# Editing a nanobody against a mycobacterial RNase A-like domain

The target is an RNase A-like domain-containing protein from Mycobacteriaceae, and its sequence here may represent a single domain. The binder is a 116-residue nanobody. All structures and effects on binding are computed, not measured.

Target sequence: MERHVGQTLEDLSARLETTRLPAASSFDTIDEAAAAVSTTLQRNSQVIDEWLANGAVRYLELDAPFNGGAVLERGSAQAVAGTGARVVLKGDGNGGWLVLTGFPTP

Starting nanobody: QVQLVESGGGLVRTGGSLRLSCAASGSVENTNSMKWYRQAPGLQREWIATIYGSGFVQYASSVEGRFTGSRENEETVYLYLNNLEPEDTAVYYCEVFDVDDEGTYWGQGTQVTVSS

Here is the predicted structure of the unmutated complex.
Amino acid sequence: MERHVGQTLEDLSARLETTRLPAASSFDTIDEAAAAVSTTLQRNSQVIDEWLANGAVRYLELDAPFNGGAVLERGSAQAVAGTGARVVLKGDGNGGWLVLTGFPTP
Amino acid sequence: QVQLVESGGGLVRTGGSLRLSCAASGSVENTNSMKWYRQAPGLQREWIATIYGSGFVQYASSVEGRFTGSRENEETVYLYLNNLEPEDTAVYYCEVFDVDDEGTYWGQGTQVTVSS
């Protein structure tokens, strides 16, 4: 989550230069990130329940509508506001889950 | 890394049907869902459906009832396009998220053209 909160255009640009990612993104604040994560989990409760019932194998990525943050696409000179959020879950080994990461999406 | 290949597009008349396929290869163990998007000329990509590892499918309201997604296995999903209309004309893409590098990967897409 630290990589996805409060990052500047310079930070996002540096991330693209050191990776092969098609985009780099960040929420504006911790409060915005927490709200986006909470909303994404709430909207996808059925998918989470199904995944847990099947043993929480691999990772689970979830998406929800979200307007905000900053998304810098590879090749672009400017970041734009995200139109979605993605949250990634991992099983905790005890029948539950934990949030691995979350970020705005284009 | 995961690589994706979409196929099954073509030219069809209004009211027709097509089946699109998306085949993944490589490190599929780092993925869960496979998503379908489409992009018409001059427009932004539009999310169509998400097919989760379990086979559960979520749809965009614009296609619900006409399109059906299904999963054959960890590597292959389908999108059945029914009652096609000219506004469904687009390049259709599948997408995966790789949790290991946090990257989103797309195939080259498959063209669907619906004639009146």

Numbering is sequential along each chain, not an antibody scheme.

In the starting design, CDR1 hydrogen-bonds along target Arg58, Tyr59 and Glu61, where a loop runs into a strand. CDR2 rests against a target helix, with binder Tyr52 and Phe56 both touching target Val47. In CDR3, Phe97 lies across target strand residues Glu61, Arg86, Val88 and Phe103. Salt bridges join binder Lys35, Glu74, Glu95 and Glu102 to target Asp63, Arg58, Arg86 and Arg3, respectively.

A script picks the edits. Each mutant is built on, and compared with, the best design so far, called the working design.

## 1. S33T

Binder Ser33, in CDR1, hydrogen-bonds to target Glu61 through both backbone and side chain. With threonine here, predicted binding is essentially unchanged, and the working design stays.

Thr33 keeps both bonds and adds packing against target Glu61. The retained hydroxyl probably does the same job, with the methyl adding little.

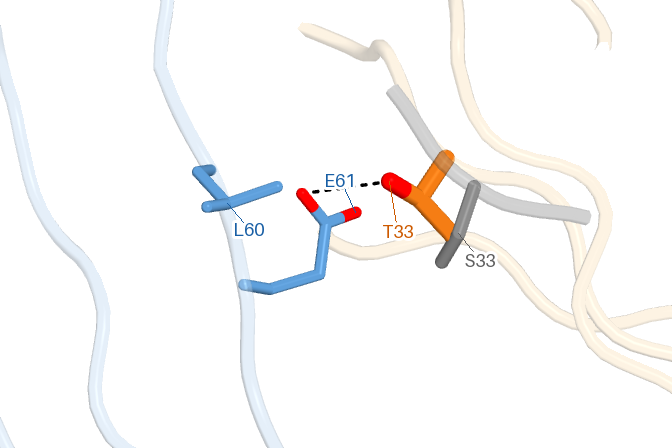
S33T beside target Leu60 and Glu61, with the old side chain gray, the new one orange and target residues blue. Here and below, any dashes link polar atoms that lie close in one sampled model; the description keeps to bonds found in a majority of the models.

## 2. T31D

The backbone of binder Thr31, in CDR1, hydrogen-bonds to target Arg58. The aspartate mutant performs about equally in silico and is not kept.

Asp31 adds a salt bridge and packing with target Arg58, but the pose shifts, and binder Asn32 and Ser33 lose hydrogen bonds to target Tyr59 and Glu61. The gains and losses may cancel.

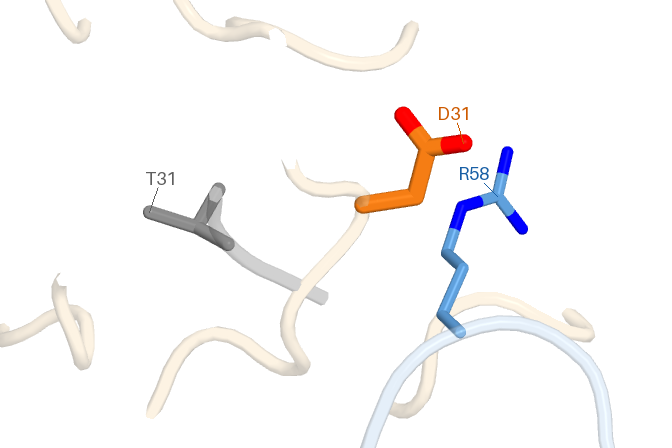
T31D and target Arg58, with the old binder laid onto the new pose.

## 3. S54F

Binder Ser54, in CDR2, hydrogen-bonds to Glu50 on the target helix. Phenylalanine is predicted to improve binding, and this mutant becomes the working design.

Phe54 trades that bond for packing against target Glu50, Trp51, Asn54 and Leu60. Covering this partly nonpolar patch between helix and strand is probably worth more than a hydrogen bond that water could also supply.

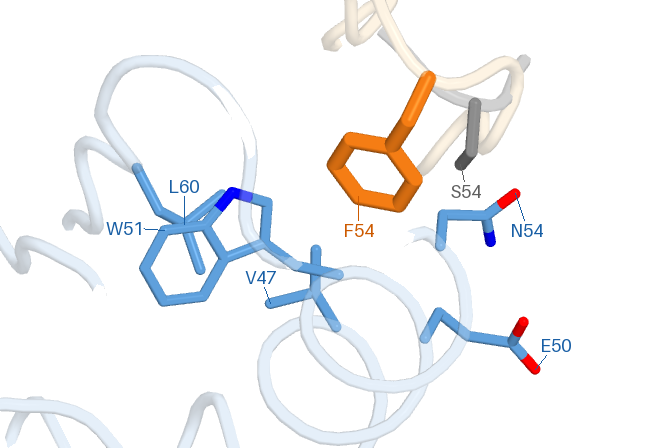
S54F among target Val47, Glu50, Trp51, Asn54 and Leu60.

## 4. F54K

Lysine replaces the new binder Phe54, which covers target Glu50, Trp51, Asn54 and Leu60. The mutant underperforms in silico, so phenylalanine stays.

Lys54 only grazes target Asn54 and makes no salt bridge with Glu50. Binder Phe56 also leaves target Val47. The patch appears to reward a broad nonpolar surface over a flexible charged chain.

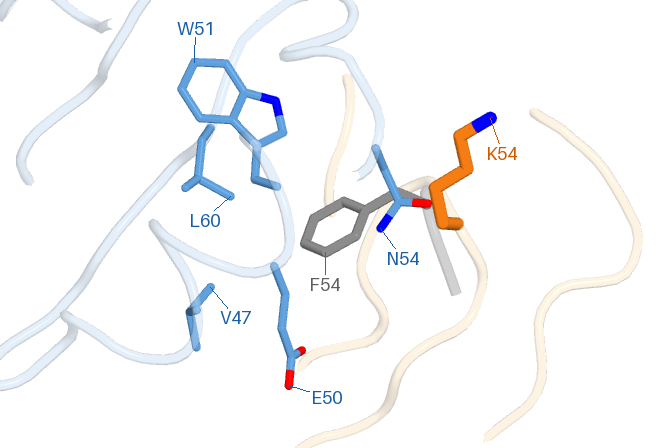
F54K with target Val47, Glu50, Trp51, Asn54 and Leu60.

## 5. T31I

Binder Thr31, whose contact is the backbone hydrogen bond to target Arg58, now becomes isoleucine. This edit is predicted to stabilize the complex greatly and joins S54F in the working design.

Ile31 makes the same bond, and binder Phe54 extends its packing to target Val47. So small a change in contacts does not explain the size of the gain. Isoleucine may help shape CDR1, but that is conjecture.

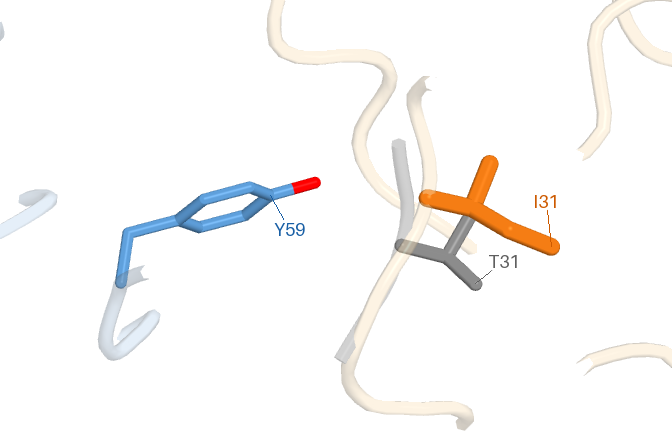
T31I near target Tyr59.

## 6. E29Y and F56Y

Binder Glu29, in CDR1, has a backbone hydrogen bond to target Arg58, while binder Phe56, in CDR2, packs against target Val47 and Glu50. Changing both to tyrosine gives a mutant that is inferior by the score and is set aside.

Tyr29 keeps its bond, and Tyr56 keeps its packing while adding a hydrogen bond to target Gln46. However, binder Ser33 loses its backbone bond to target Glu61. A disturbed CDR1 may be the cost, though neither edit can be singled out.

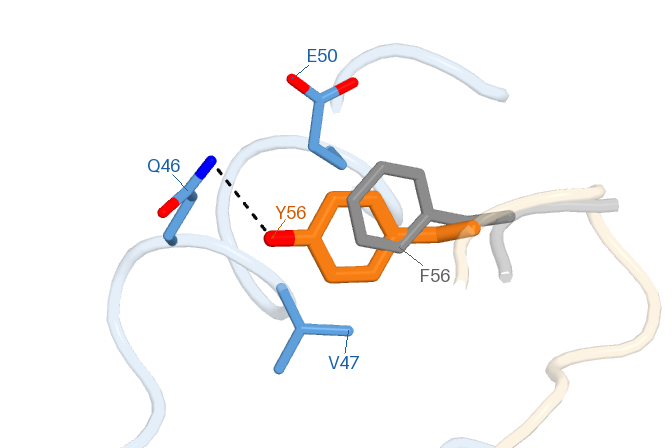
F56Y against target Gln46, Val47 and Glu50.

## 7. T104V and Y105S

In CDR3, binder Thr104 hydrogen-bonds to target Arg86, and binder Tyr105 rests on target Pro22. Valine and serine in these places make the mutant less likely to bind, by the model. Neither is kept.

Val104 gives up the hydrogen bond and touches target Pro22, while Ser105 has no lasting contact. Binder Asp101 also leaves target Leu21. Removing a ring from this nonpolar target loop is a plausible cause, but the edits are not separated.

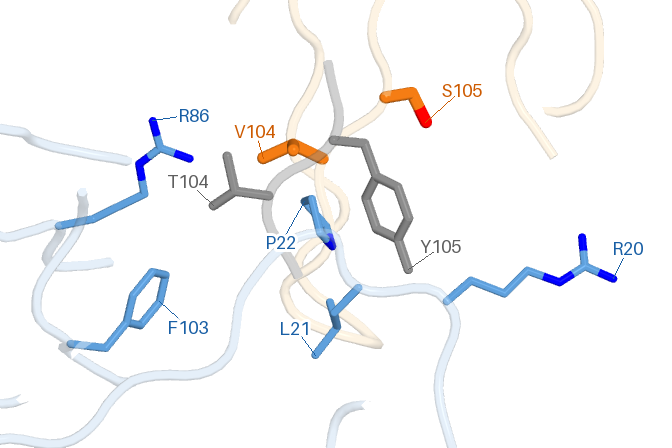
T104V and Y105S with target Arg20, Leu21, Pro22, Arg86 and Phe103.

## 8. N32D

Binder Asn32, in CDR1, packs against target Arg58 and Tyr59, and its side chain hydrogen-bonds to the Tyr59 backbone. Aspartate is predicted to impair binding, so asparagine remains.

Asp32 gains a salt bridge with target Arg58 but loses the side-chain bond to Tyr59. Binder Ser33 also loses its bonds to target Glu61. Aspartate has asparagine's shape without its hydrogen-bond donor, which probably helps hold the loop in place.

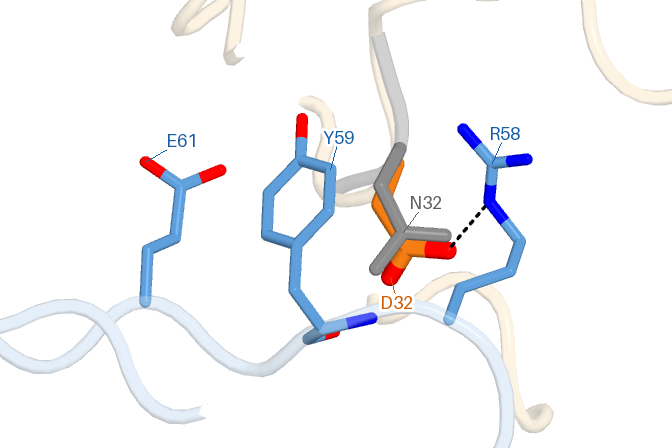
N32D beside target Arg58, Tyr59 and Glu61.

## 9. V99I

Binder Val99, in CDR3, lies against target Tyr59. Lengthening it to isoleucine leaves the mutant about level by the score, and valine is retained.

Ile99 touches the same ring, and binder Asn32 picks up a hydrogen bond to target Glu61. Either branched side chain seems adequate, with the extra carbon finding no new partner.

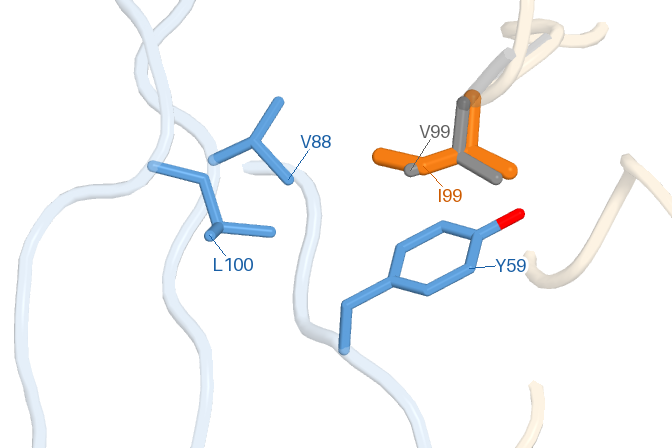
V99I near target Tyr59, Val88 and Leu100.

## 10. N32R

Arginine takes the place of binder Asn32, which packs against target Arg58 and hydrogen-bonds to Tyr59. The edit is predicted to destabilize the complex severely and is dropped.

Arg32 still packs there but loses the hydrogen bonds and brings a positive charge close to target Arg58. Binder Ile31 loses its backbone bond to that residue too. Bulk and repulsion probably both disturb CDR1.

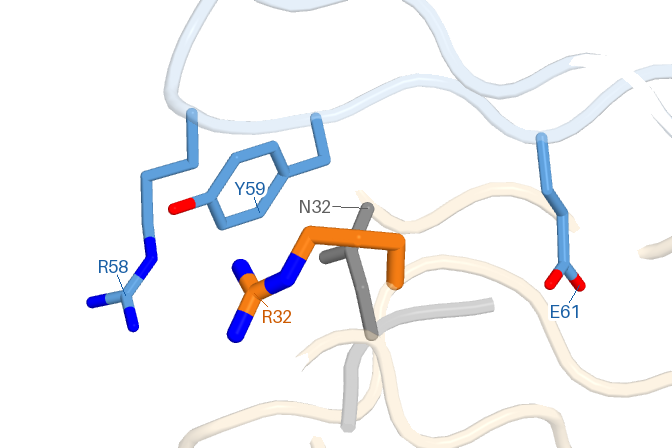
N32R with target Arg58, Tyr59 and Glu61.

## 11. N30D and N32Q

Binder Asn30 and Asn32, both in CDR1, each hydrogen-bond to target Tyr59. With aspartate at 30 and glutamine at 32, the mutant underperforms in silico, and the working design stands.

Asp30 forms a salt bridge with target Arg58, and Gln32 retains only packing. The bonds to target Tyr59 disappear, as do the backbone bonds from binder Ile31 and Ser33. Whichever edit is responsible, added charge pairing does not seem to replace this network.

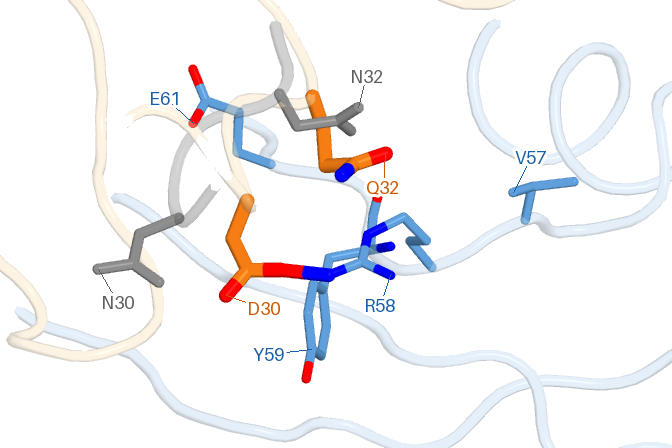
N30D and N32Q near target Val57, Arg58, Tyr59 and Glu61.

## 12. N32Y and G103V

Tyrosine replaces binder Asn32 at target Arg58 and Tyr59, and valine replaces binder Gly103, a CDR3 residue that just brushes target Leu21. By the model, this mutant is far less likely to bind. Both edits are discarded.

Tyr32 packs without hydrogen-bonding, and binder Ile31 and Ser33 again lose their backbone bonds. Val103 reaches target Pro22, while binder Phe97 leaves target Val88. The pattern resembles earlier edits at 32, though losing glycine's flexibility could also contribute.

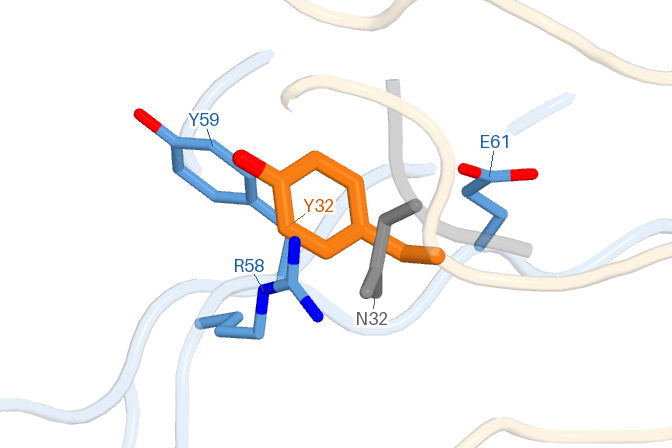
N32Y beside target Arg58, Tyr59 and Glu61.

## 13. Y105P

Binder Tyr105, the CDR3 ring on target Pro22, becomes proline. The mutant is far inferior by the score, so tyrosine stays.

Pro105 has no persistent target contact, and distant contacts go too, including binder Phe54 on target Val47. Like serine, proline cannot supply the ring's packing. It also restricts the backbone and removes an amide hydrogen, which may distort the base of CDR3.

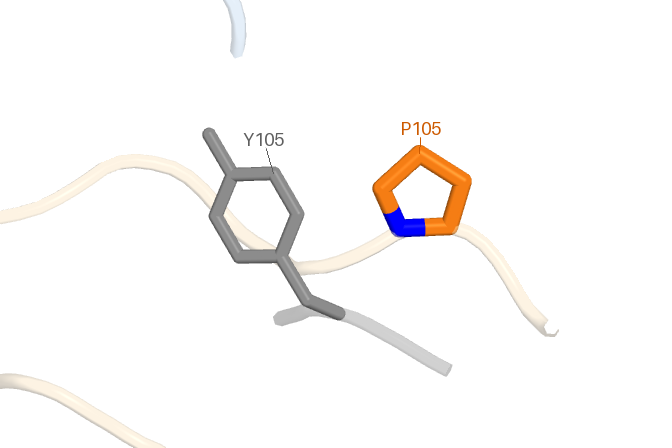
Y105P, with the old binder laid onto the new pose and no target residue close enough to draw.

## 14. S33A and F54T

Binder Ser33 hydrogen-bonds to target Glu61, and binder Phe54 covers the target patch around Val47, Trp51 and Leu60. Shrinking them to alanine and threonine is predicted to impair binding sharply. The working design is unchanged.

Ala33 hardly reaches target Glu61, and Thr54 touches only target Asn54. Polar anchoring and nonpolar packing are lost together, so the share of each is unknown.

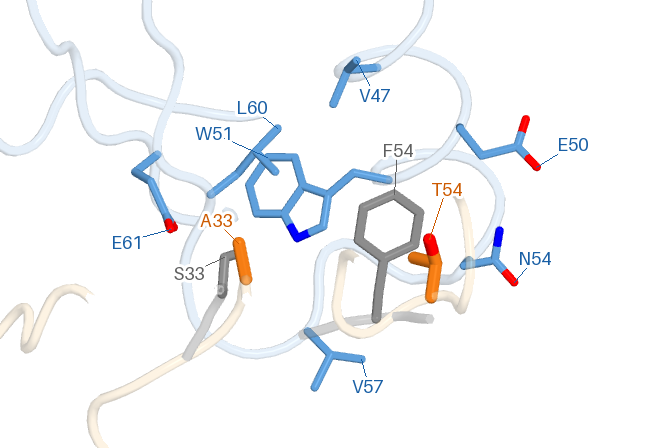
S33A and F54T with target Val47, Glu50, Trp51, Asn54, Val57, Leu60 and Glu61.

## 15. E29Y and Q58E

Binder Glu29, with its backbone bond to target Arg58, becomes tyrosine. Binder Gln58, in CDR2 and only skimming target Val47, becomes glutamate. The model finds the mutant about as likely to bind, and it is not adopted.

Tyr29 preserves the bond, as expected of a main-chain contact, and binder Glu58 has no regular partner. Both positions seem tolerant. This casts suspicion on F56Y in mutant 6, although that edit is not tested alone.

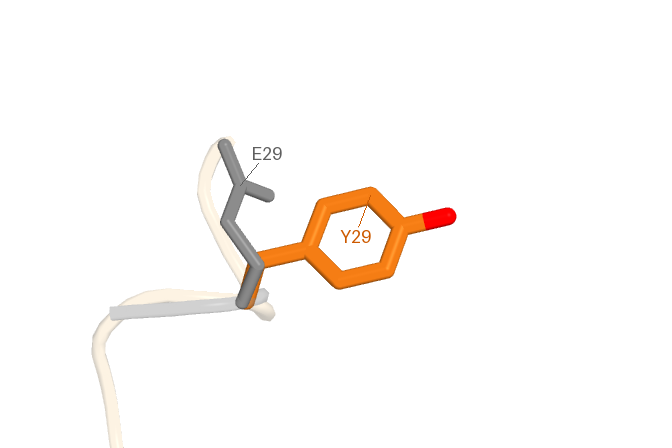
E29Y, with no target residue near enough to draw.

## 16. Q58E and T104L

Glutamate again replaces binder Gln58 at the edge of target Val47, and leucine replaces binder Thr104, which hydrogen-bonds to target Arg86. The mutant outperforms in silico and becomes the working design, carrying both edits.

Binder Glu58 has no lasting contact, but Leu104 packs against target strand residues Phe103 and Thr105. Binder Phe97 gains target Thr101 and binder Asn32 gains target Glu61, while binder Glu102 loses its salt bridge with target Arg3. Leucine, which reaches a surface that valine did not in mutant 7, is the likelier contributor, but it is not isolated.

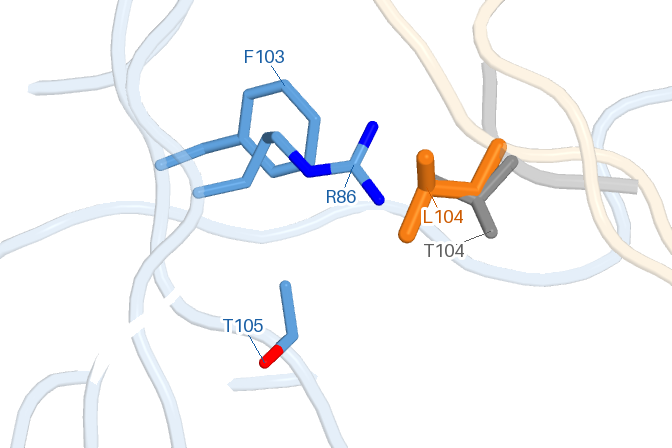
T104L with target Arg86, Phe103 and Thr105.

## 17. N32Q and F54N

Binder Asn32 now hydrogen-bonds to both target Tyr59 and Glu61, and binder Phe54 still covers the patch around target Trp51. Substituting glutamine and asparagine, respectively, is predicted to destabilize the complex greatly. Neither edit is carried forward.

Gln32 bonds to target Arg58 and the Tyr59 backbone but loses Glu61. Binder Asn54 makes no sustained contact, and binder Phe56 slips off target Val47. Uncovering the patch probably matters, as with lysine and threonine, though the longer amide at 32 may add to the loss.

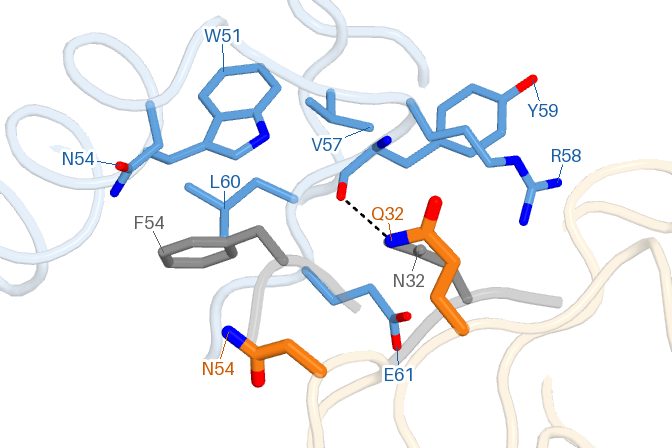
N32Q and F54N with target Trp51, Asn54, Val57, Arg58, Tyr59, Leu60 and Glu61.

## 18. S33R and D101Y

Binder Ser33 hydrogen-bonds to target Glu61. Binder Asp101, in CDR3, touches target Leu21 and makes backbone bonds to target Arg3 and Arg15. With arginine at 33 and tyrosine at 101, the mutant underperforms badly in silico and is set aside.

Arg33 forms salt bridges with target Glu61 and Asp63 but sits near the like charge of target Arg86. Tyr101 loses hold of the target, and binder Phe97 leaves target Val88 and Thr101. Crowding at 33 or a dislodged CDR3 could each account for the result.

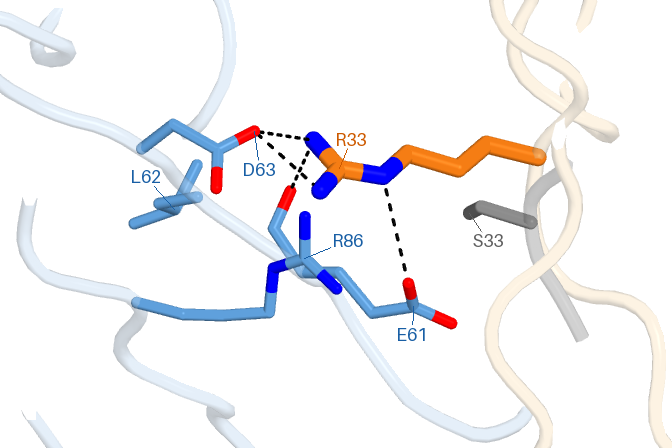
S33R among target Glu61, Leu62, Asp63 and Arg86.

## The final design

The best design is mutant 16, carrying T31I, S54F, Q58E and T104L. It is far superior to the start by the score, and its interface is predicted with confidence.

Final nanobody: QVQLVESGGGLVRTGGSLRLSCAASGSVENINSMKWYRQAPGLQREWIATIYGFGFVEYASSVEGRFTGSRENEETVYLYLNNLEPEDTAVYYCEVFDVDDEGLYWGQGTQVTVSS

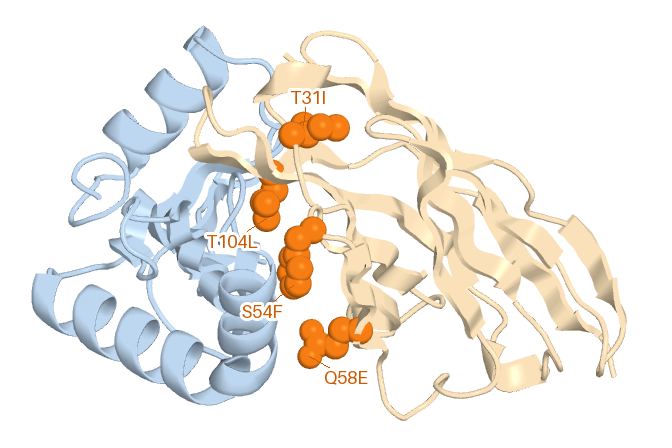
The final complex, with the target pale blue, the binder pale orange and side chains that differ from the start as orange spheres.

## What this target wants from a binder

Along target Arg58, Tyr59 and Glu61, the predictions favor a hydrogen-bonded CDR1, with asparagine at binder position 32 and serine or threonine at 33. Isoleucine is strongly favored at 31, for reasons the contacts leave unclear.

Elsewhere they favor nonpolar packing. Binder Phe54, alongside Tyr52 and Phe56, covers the target patch around Val47, Trp51 and Leu60. In CDR3, Phe97 and probably Leu104 suit the strands around target Phe103, valine or isoleucine at 99 suits target Tyr59, and Tyr105 suits the loop at target Pro22. The salt bridges from binder Lys35 and Glu95 persist but are not tested by any edit.

The predictions argue against replacing binder Asn32, putting polar or charged residues at 54, or removing the ring at 105. They also give little reward for new salt bridges from CDR1: in these mutants, each comes with lost hydrogen bonds or packing, and none brings better predicted binding.